The target was a Clostridium phosphoesterase with this sequence: MRIGFISDTHNLLREEVMEEIKKCNYIIHAGDISNEETYLALKDIGNITFVRGNNDKDHWAKGLNKSEVVEIDGFKIYVVHDIKDLPKNLEDVDLVVFGHSHKYFYEEVNGVIFLNPGSCGKKRFSLPLSFAIGILEQNRIKIIKHDL

The starting design was a 72-residue minibinder: QPRRRLLGSSSRRSRRRARRRANRGTPAGRLRRRQLREAIELLQPFFGSGPISDDQDAELRAALRAVASMGQ

This is the structural model for those sequences.
Amino acid sequence: MRIGFISDTHNLLREEVMEEIKKCNYIIHAGDISNEETYLALKDIGNITFVRGNNDKDHWAKGLNKSEVVEIDGFKIYVVHDIKDLPKNLEDVDLVVFGHSHKYFYEEVNGVIFLNPGSCGKKRFSLPLSFAIGILEQNRIKIIKHDL
Amino acid sequence: QPRRRLLGSSSRRSRRRARRRANRGTPAGRLRRRQLREAIELLQPFFGSGPISDDQDAELRAALRAVASMGQ
């Protein structure tokens, strides 16, 4: 099971990103899709969860929630655009995926992964571009960073 | 396509849910929940709308590793 983690695309779908996420069994977009064309192109791939980012305001975004819980192969994944919206009493999760800062982040605390896949869209803040691929193994999620 | 993804997930879901339930009331389970809460509290001030510096990132990672070590 492969999961594509992308965020902060801001109206730009890079060909390298599209090629890799189309190979995934599921895709998680951590928000700031920012326009309808990008939303529809990603939705057309299928098997995708979005959360609403700060710039996702138009009619196409009205059905998006600020957070989502996705369970895949028994791994519980909490998705939120802005980590400030994460409940402090969150329990029973294996992975927290967030965006907003455009900065790739990975840390693990007692079996819980905190992942920001970075931005794979327009370059901002002079930050490198990235996304991530998750491989669901028997008892863990392996995270592979893809630099752009 | 999507059918294969669903085929393996329900049995793995059941085993993982049972494991989480069995651990919930144990000292290890209580420690894990405390560590998760403390990690969230450390992360939330650092991740606003802009990037943190490399020094702030290193400091945050060191603090998170300290939280991860509190039970061992």

The site combined an acidic patch (target Glu71, Asp73, Asp92 and Asp94) with a hydrophobic surface (target Ile83, Leu86, Phe98, Phe105, Val109 and Phe114). The binder's arginine-rich helix 1 faced the acids, helix 2 lay across the hydrophobic surface, and helix 3 followed the strand bearing target Phe105 and Glu107. All structures and effects were computed rather than measured, each effect resting on how a structure prediction model rated the interface. Each variant was compared with the parent sequence, the best design up to that point.

R13A was predicted to strengthen binding and was carried forward. Arg13, in binder helix 1, had rested against target Glu71 and Gly74 without forming a salt bridge, whereas alanine only grazed that region. Elsewhere, the backbone of binder Gly48 gained a hydrogen bond to target His100. The long, flexible arginine may have contributed too little to justify its bulk.

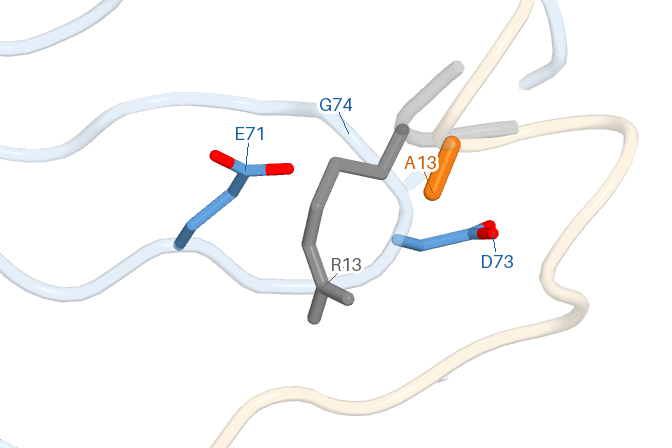
R13A beside target Glu71, Asp73 and Gly74, with the old side chain gray, the new one orange and target residues blue. In every panel, a dashed line is a polar contact in that particular model; some don't hold up in repeat predictions, and the text doesn't count them.

The helix 2 variant I40L/F47Y ranked far worse and was discarded. Binder Leu40 retained contact with target Leu86, Leu90 and Phe114 but not Lys88, which also lost binder Arg37 and Glu41. Binder Tyr47 exchanged target Ile83 for Ser101. The different branching of leucine may have altered how the helix sat, although the two mutations were not separated.

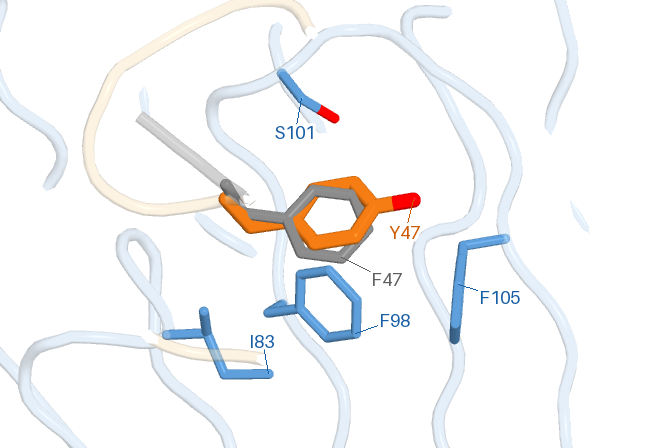
F47Y with target Ile83, Phe98, Ser101 and Phe105.

R16P/R37F was predicted to diminish binding greatly, and the parent sequence stood. Binder Arg16 had formed a salt bridge with target Asp94 and a hydrogen bond to the Gly74 backbone, while binder Arg37 had leaned on target Lys88. The variant could not be placed reliably on the target. Proline lacks both the charge and the amide hydrogen that a helix uses, making it a plausible but unproven cause.

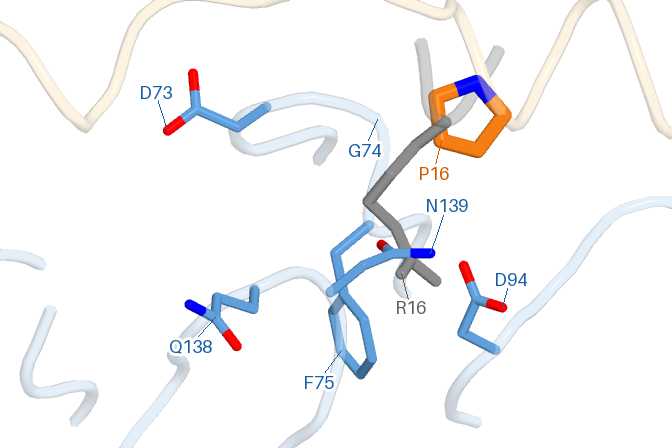
R16P near target Gly74, Phe75 and Asp94.

A13S/A39G also ranked far worse and was dropped. Binder Ala13 had made only glancing contact, but Ala39 in helix 2 had fitted against target Val109 and Phe114. No dependable binding arrangement emerged for the variant. Both mutations lower helix propensity, and glycine removes a packing methyl group, so either effect could have contributed.

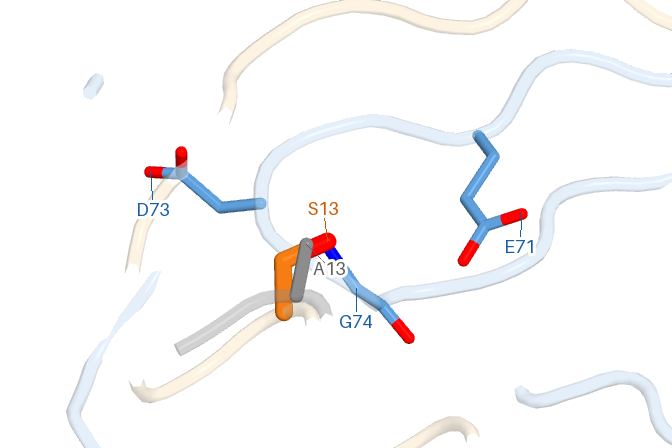
A13S alongside target Glu71, Asp73 and Gly74.

The R17K/R32H variant was predicted to bind worse and was not kept. Binder Arg17 had paired with target Glu71, yet lysine found no lasting partner despite carrying the same charge. In helix 2, binder His32 preserved the hydrogen bond to the backbone of target Asn110 but lost the one to Val93. Both losses were consistent with a need for arginine's reach and multiple hydrogen bond donors.

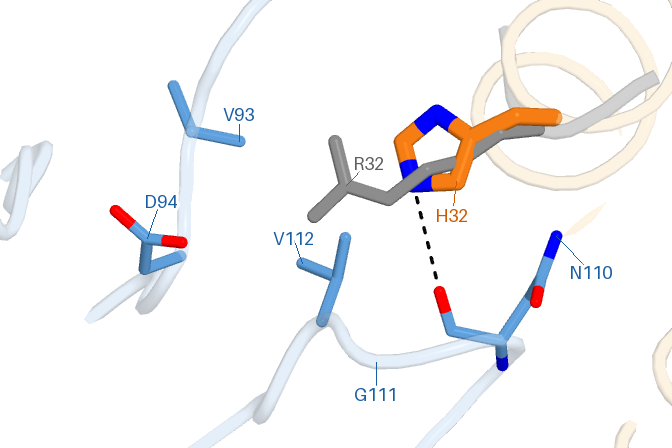
R32H with target Val93, Asp94 and Asn110.

L43F/F47Y was predicted to boost binding, and both mutations entered the parent sequence. Binder Phe43 met the same target residues as leucine had (Ile83, Phe105 and Phe114), and its ring probably filled this aromatic surface more fully. Binder Tyr47 kept target Ile83 and Phe98, left Phe105, and reached Ser101 and Lys84, its backbone hydrogen bonding to the latter. Some other helix 2 contacts lapsed. Since F47Y had also appeared in a much poorer variant, the accompanying mutation seemed to decide the result.

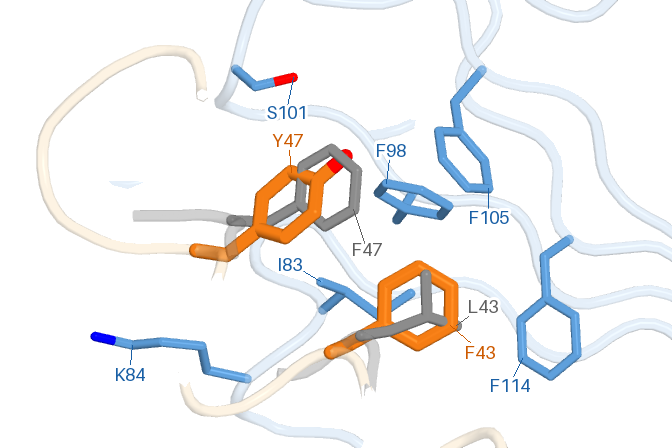
L43F and F47Y among target Ile83, Lys84, Phe98, Phe105 and Phe114.

G48Q was predicted to be harmless but brought no gain, so glycine stayed. At the end of helix 2, binder Gly48 had only skimmed target Lys84 and His100, and glutamine likewise just brushed Lys84. The backbone hydrogen bond from binder Tyr47 to target Lys84 disappeared, suggesting that it mattered little.

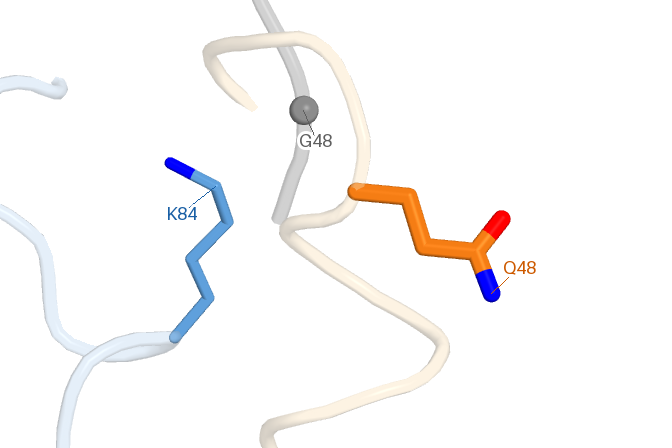
G48Q next to target Lys84.

On its own, R32H was predicted to weaken binding severely and was rejected. Binder Arg32 had linked the backbones of target Val93 and Asn110 while forming a salt bridge with Asp94. With histidine, the binder's placement became uncertain. This single mutation showed the importance of the position, presumably because a shorter, mostly neutral ring could not span those partners.

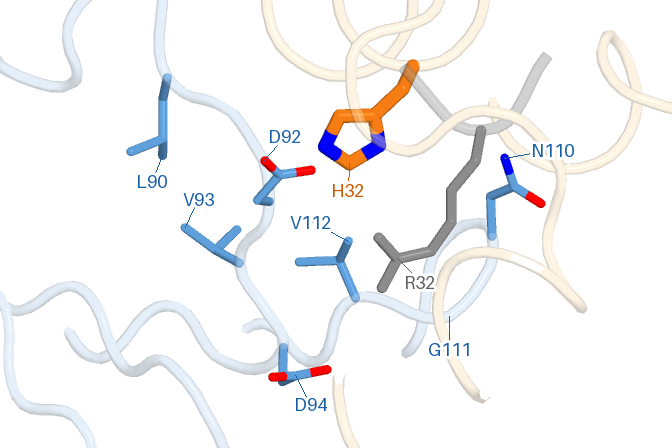
R32H amid target Asp92, Val93, Asp94 and Asn110.

R3V/L6V/S9N/E38L ranked better and became the parent sequence. In the binder's N-terminal loop, Val3 settled on target Val69, replacing an arginine that had sat near the like-charged target Lys76. Binder Leu6 had rested on target Glu71, whereas Val6 formed a backbone-to-backbone hydrogen bond with it and contacted Tyr26 and Ile72. The backbone of binder Asn9 bonded to target Asp73, and binder position 38 had no stable contact before or after. Valine favors extended chains and may have helped the loop pair with the target strand, but no single mutation could be credited.

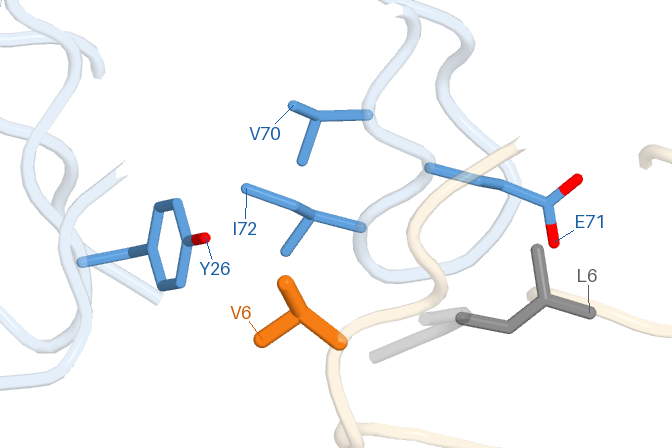
L6V with target Tyr26, Glu71 and Ile72, the old binder superimposed on the new pose.

R4L/L36P/I52V/L60E was predicted to be very harmful and was set aside. Binder Arg4 had paired through its backbone with target Val69 and Glu71, and binder Ile52 had lightly touched target Lys103. Binder Leu36 and Leu60 had covered target Phe114 and Phe105, respectively. The variant gave no trustworthy complex. Proline within helix 2 and a carboxylate facing an aromatic ring were the likeliest liabilities.

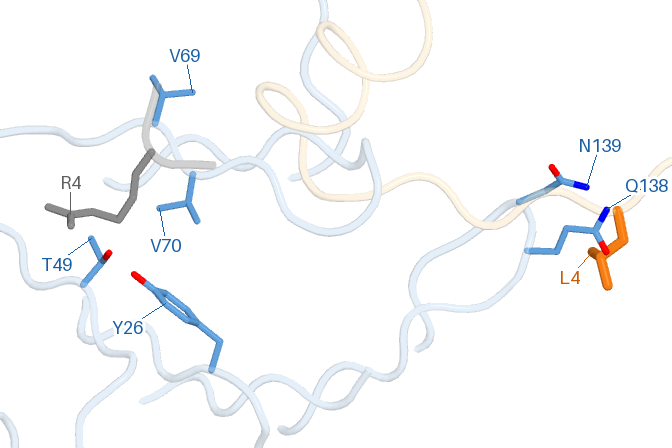
R4L near target Tyr26, Val69 and Val70, the variant superimposed on the earlier pose.

L7P was predicted to be helpful and was retained. Both leucine and proline at this binder loop position made only marginal contact with target Met1. Binder Arg20 lost its salt bridge to target Glu71, and binder Leu36 left target Phe114, so the contacts did not explain the gain. Proline may have stiffened the loop in a suitable shape.

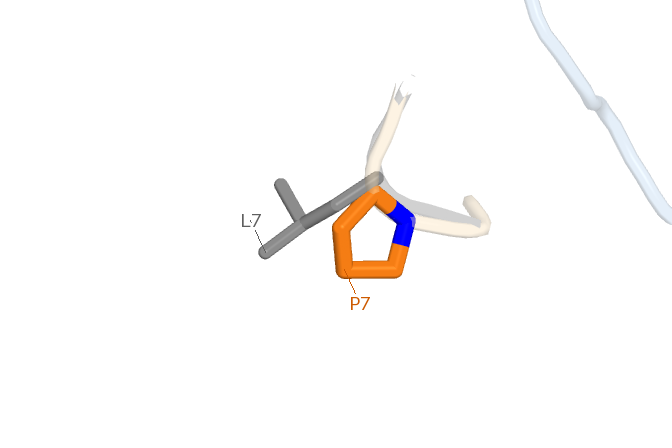
L7P, with no target residue near enough to be drawn.

For V3L/F43H, predicted binding was much weaker, and neither mutation was kept. Binder Leu3 extended its contacts from target Val69 to Val70 and Glu71, while binder His43 still lay against target Ile83, Phe105 and Phe114. Lost contacts therefore did not account for the result. A polar imidazole probably suited that hydrophobic surface poorly, though the loop mutation could also have played a part.

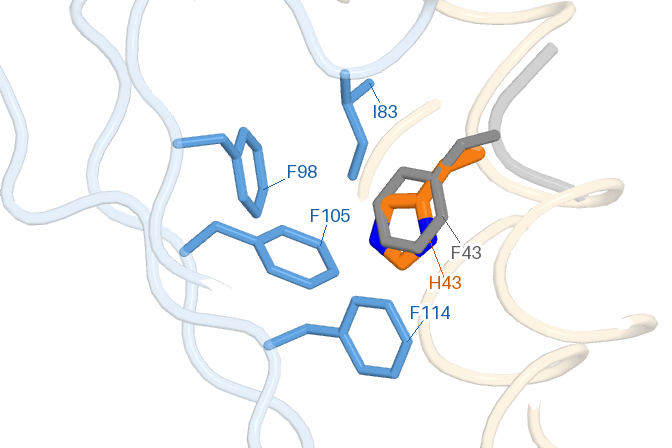
F43H against target Ile83, Phe98, Phe105 and Phe114.

R12V/P45R was predicted to bind better and replaced the parent sequence. Binder Val12 gave up the arginine's salt bridge to target Asp73, and binder position 45 had no persistent target contact as either residue. Its neighbor Gln44 gained a hydrogen bond to the backbone of target Leu86, although binder Tyr47 and Arg61 lost contacts with target Phe98 and Tyr106, respectively. Removing proline may have regularized helix 2, but that mutation was not tested alone.

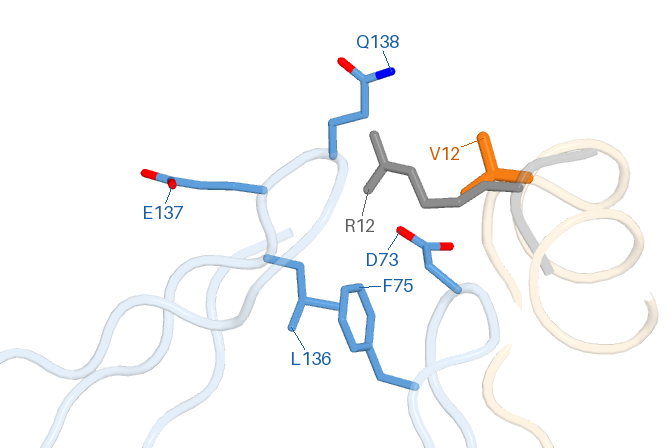
R12V near target Asp73, Phe75 and Gln138.

Q44R left the ranking essentially unchanged and was not adopted. Like glutamine, binder Arg44 lay against target Lys84 and bonded to the Leu86 backbone. It added a hydrogen bond to the Lys84 backbone but also brought its positive charge close to target Lys88, and these effects may have cancelled.

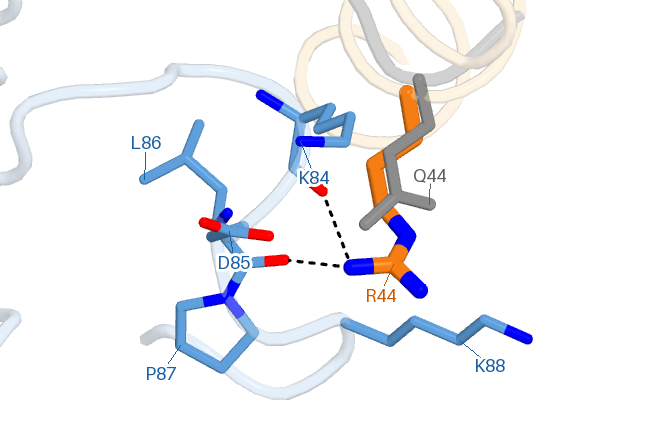
Q44R beside target Lys84, Leu86 and Lys88.

The charge reversals R4E/D57K were predicted to diminish binding and were discarded. Binder Glu4 maintained the backbone pairing with target Val69 and Glu71 but lost the arginine's salt bridge to Glu68 and its contact with Val70. In helix 3, binder Lys57 engaged target Phe105 more closely than aspartate had and bonded to the Tyr104 backbone. Placing an acid beside an acidic strand plausibly outweighed those additions.

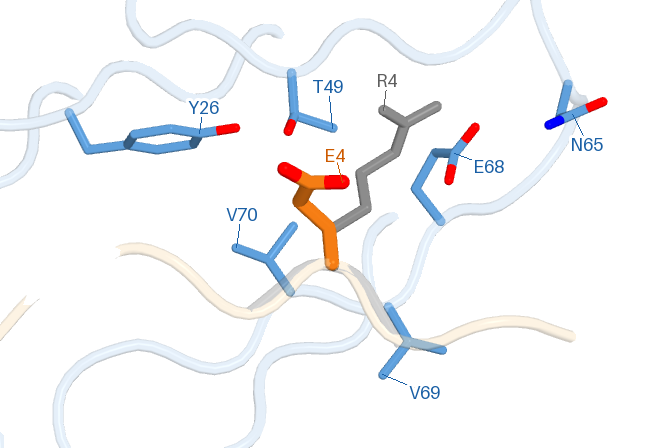
R4E with target Glu68, Val69 and Val70.

R5L/Q35S/L36P/F43E ranked far worse, leaving the parent sequence in place. Binder Arg5 had formed a salt bridge with target Glu71, binder Gln35 had bonded to target Asn110, and binder Leu36 had touched target Glu91. The model found no convincing fit for the variant. A helical proline and a charge at binder position 43, facing target Ile83, Phe105 and Phe114, both echoed earlier unfavorable variants, but their shares could not be resolved.

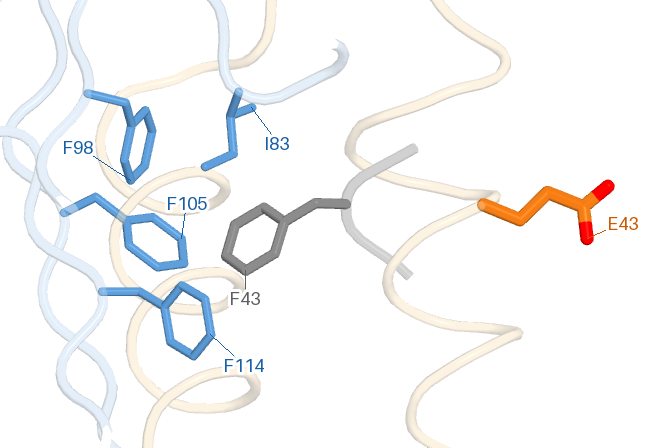
F43E among target Ile83, Phe98, Phe105 and Phe114, the variant superimposed on the earlier pose.

R32A/G48I was predicted to weaken binding and was not carried forward. Binder Ala32 lost the salt bridge to target Asp94 and the hydrogen bonds to the Val93 and Asn110 backbones. Binder Ile48, like glycine, scarcely reached target Lys84. New contacts elsewhere on helix 2 did not compensate. Given the earlier results at both positions, loss of the arginine was the more probable cause.

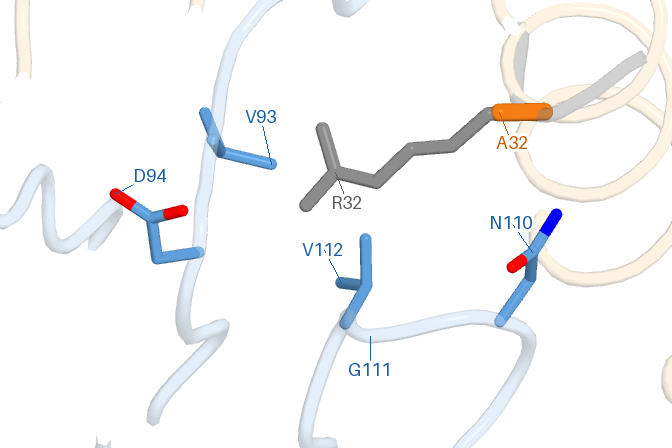
R32A with target Val93, Asp94 and Asn110.

The best design overall carried R3V/L6V/L7P/S9N/R12V/R13A/E38L/L43F/P45R/F47Y. It ranked far better than the starting design, and its interface was predicted with confidence. Its sequence was: QPVRRVPGNSSVASRRRARRRANRGTPAGRLRRRQLRLAIELFQRFYGSGPISDDQDAELRAALRAVASMGQ

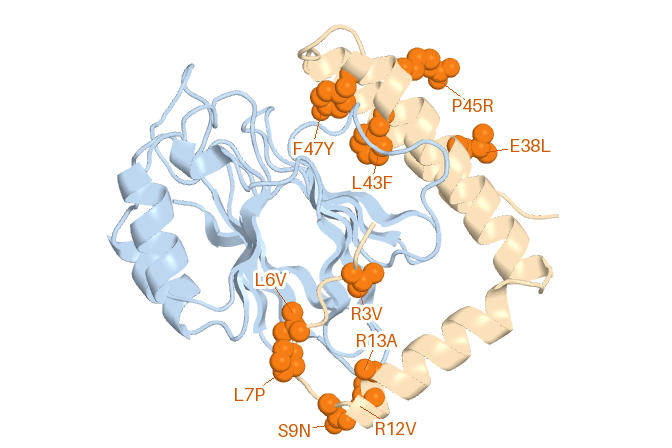
The final complex, with the target pale blue, the binder pale orange and side chains that differ from the start as orange spheres.

Taken together, the predictions favored a hydrophobic center flanked by well-placed charges. On binder helix 2, phenylalanine at position 43 suited target Ile83, Phe105 and Phe114, supported by binder Ala39, Ile40 and Tyr47. Binder Leu60, Leu64 and Ala68 continued the nonpolar cover over target Phe105 and Val109. The clearest individual requirement was arginine at binder position 32, reaching target Val93, Asp94 and Asn110. Binder Arg17, Arg20 and Arg24 paired with the acidic patch, with Arg16 alongside, and binder Arg61 and Arg65 paired with target Glu107, though none of these was tested singly. At the N-terminus, the favored arrangement was a segment paired with the backbone of target Val69 and Glu71, carrying valines at binder positions 3 and 6 and arginines at 4 and 5.

The predictions disfavored variants that put proline or glycine within the contacting helices, polar or charged side chains at binder positions 43 or 60, an acid at position 4, or a shorter residue at position 32, although most of this evidence came from combined mutations. Proline was nevertheless helpful in the loop at position 7. Positive charge was not favored everywhere, since the arginines at binder positions 12 and 13 were dispensable and a new one beside target Lys88 brought no predicted benefit.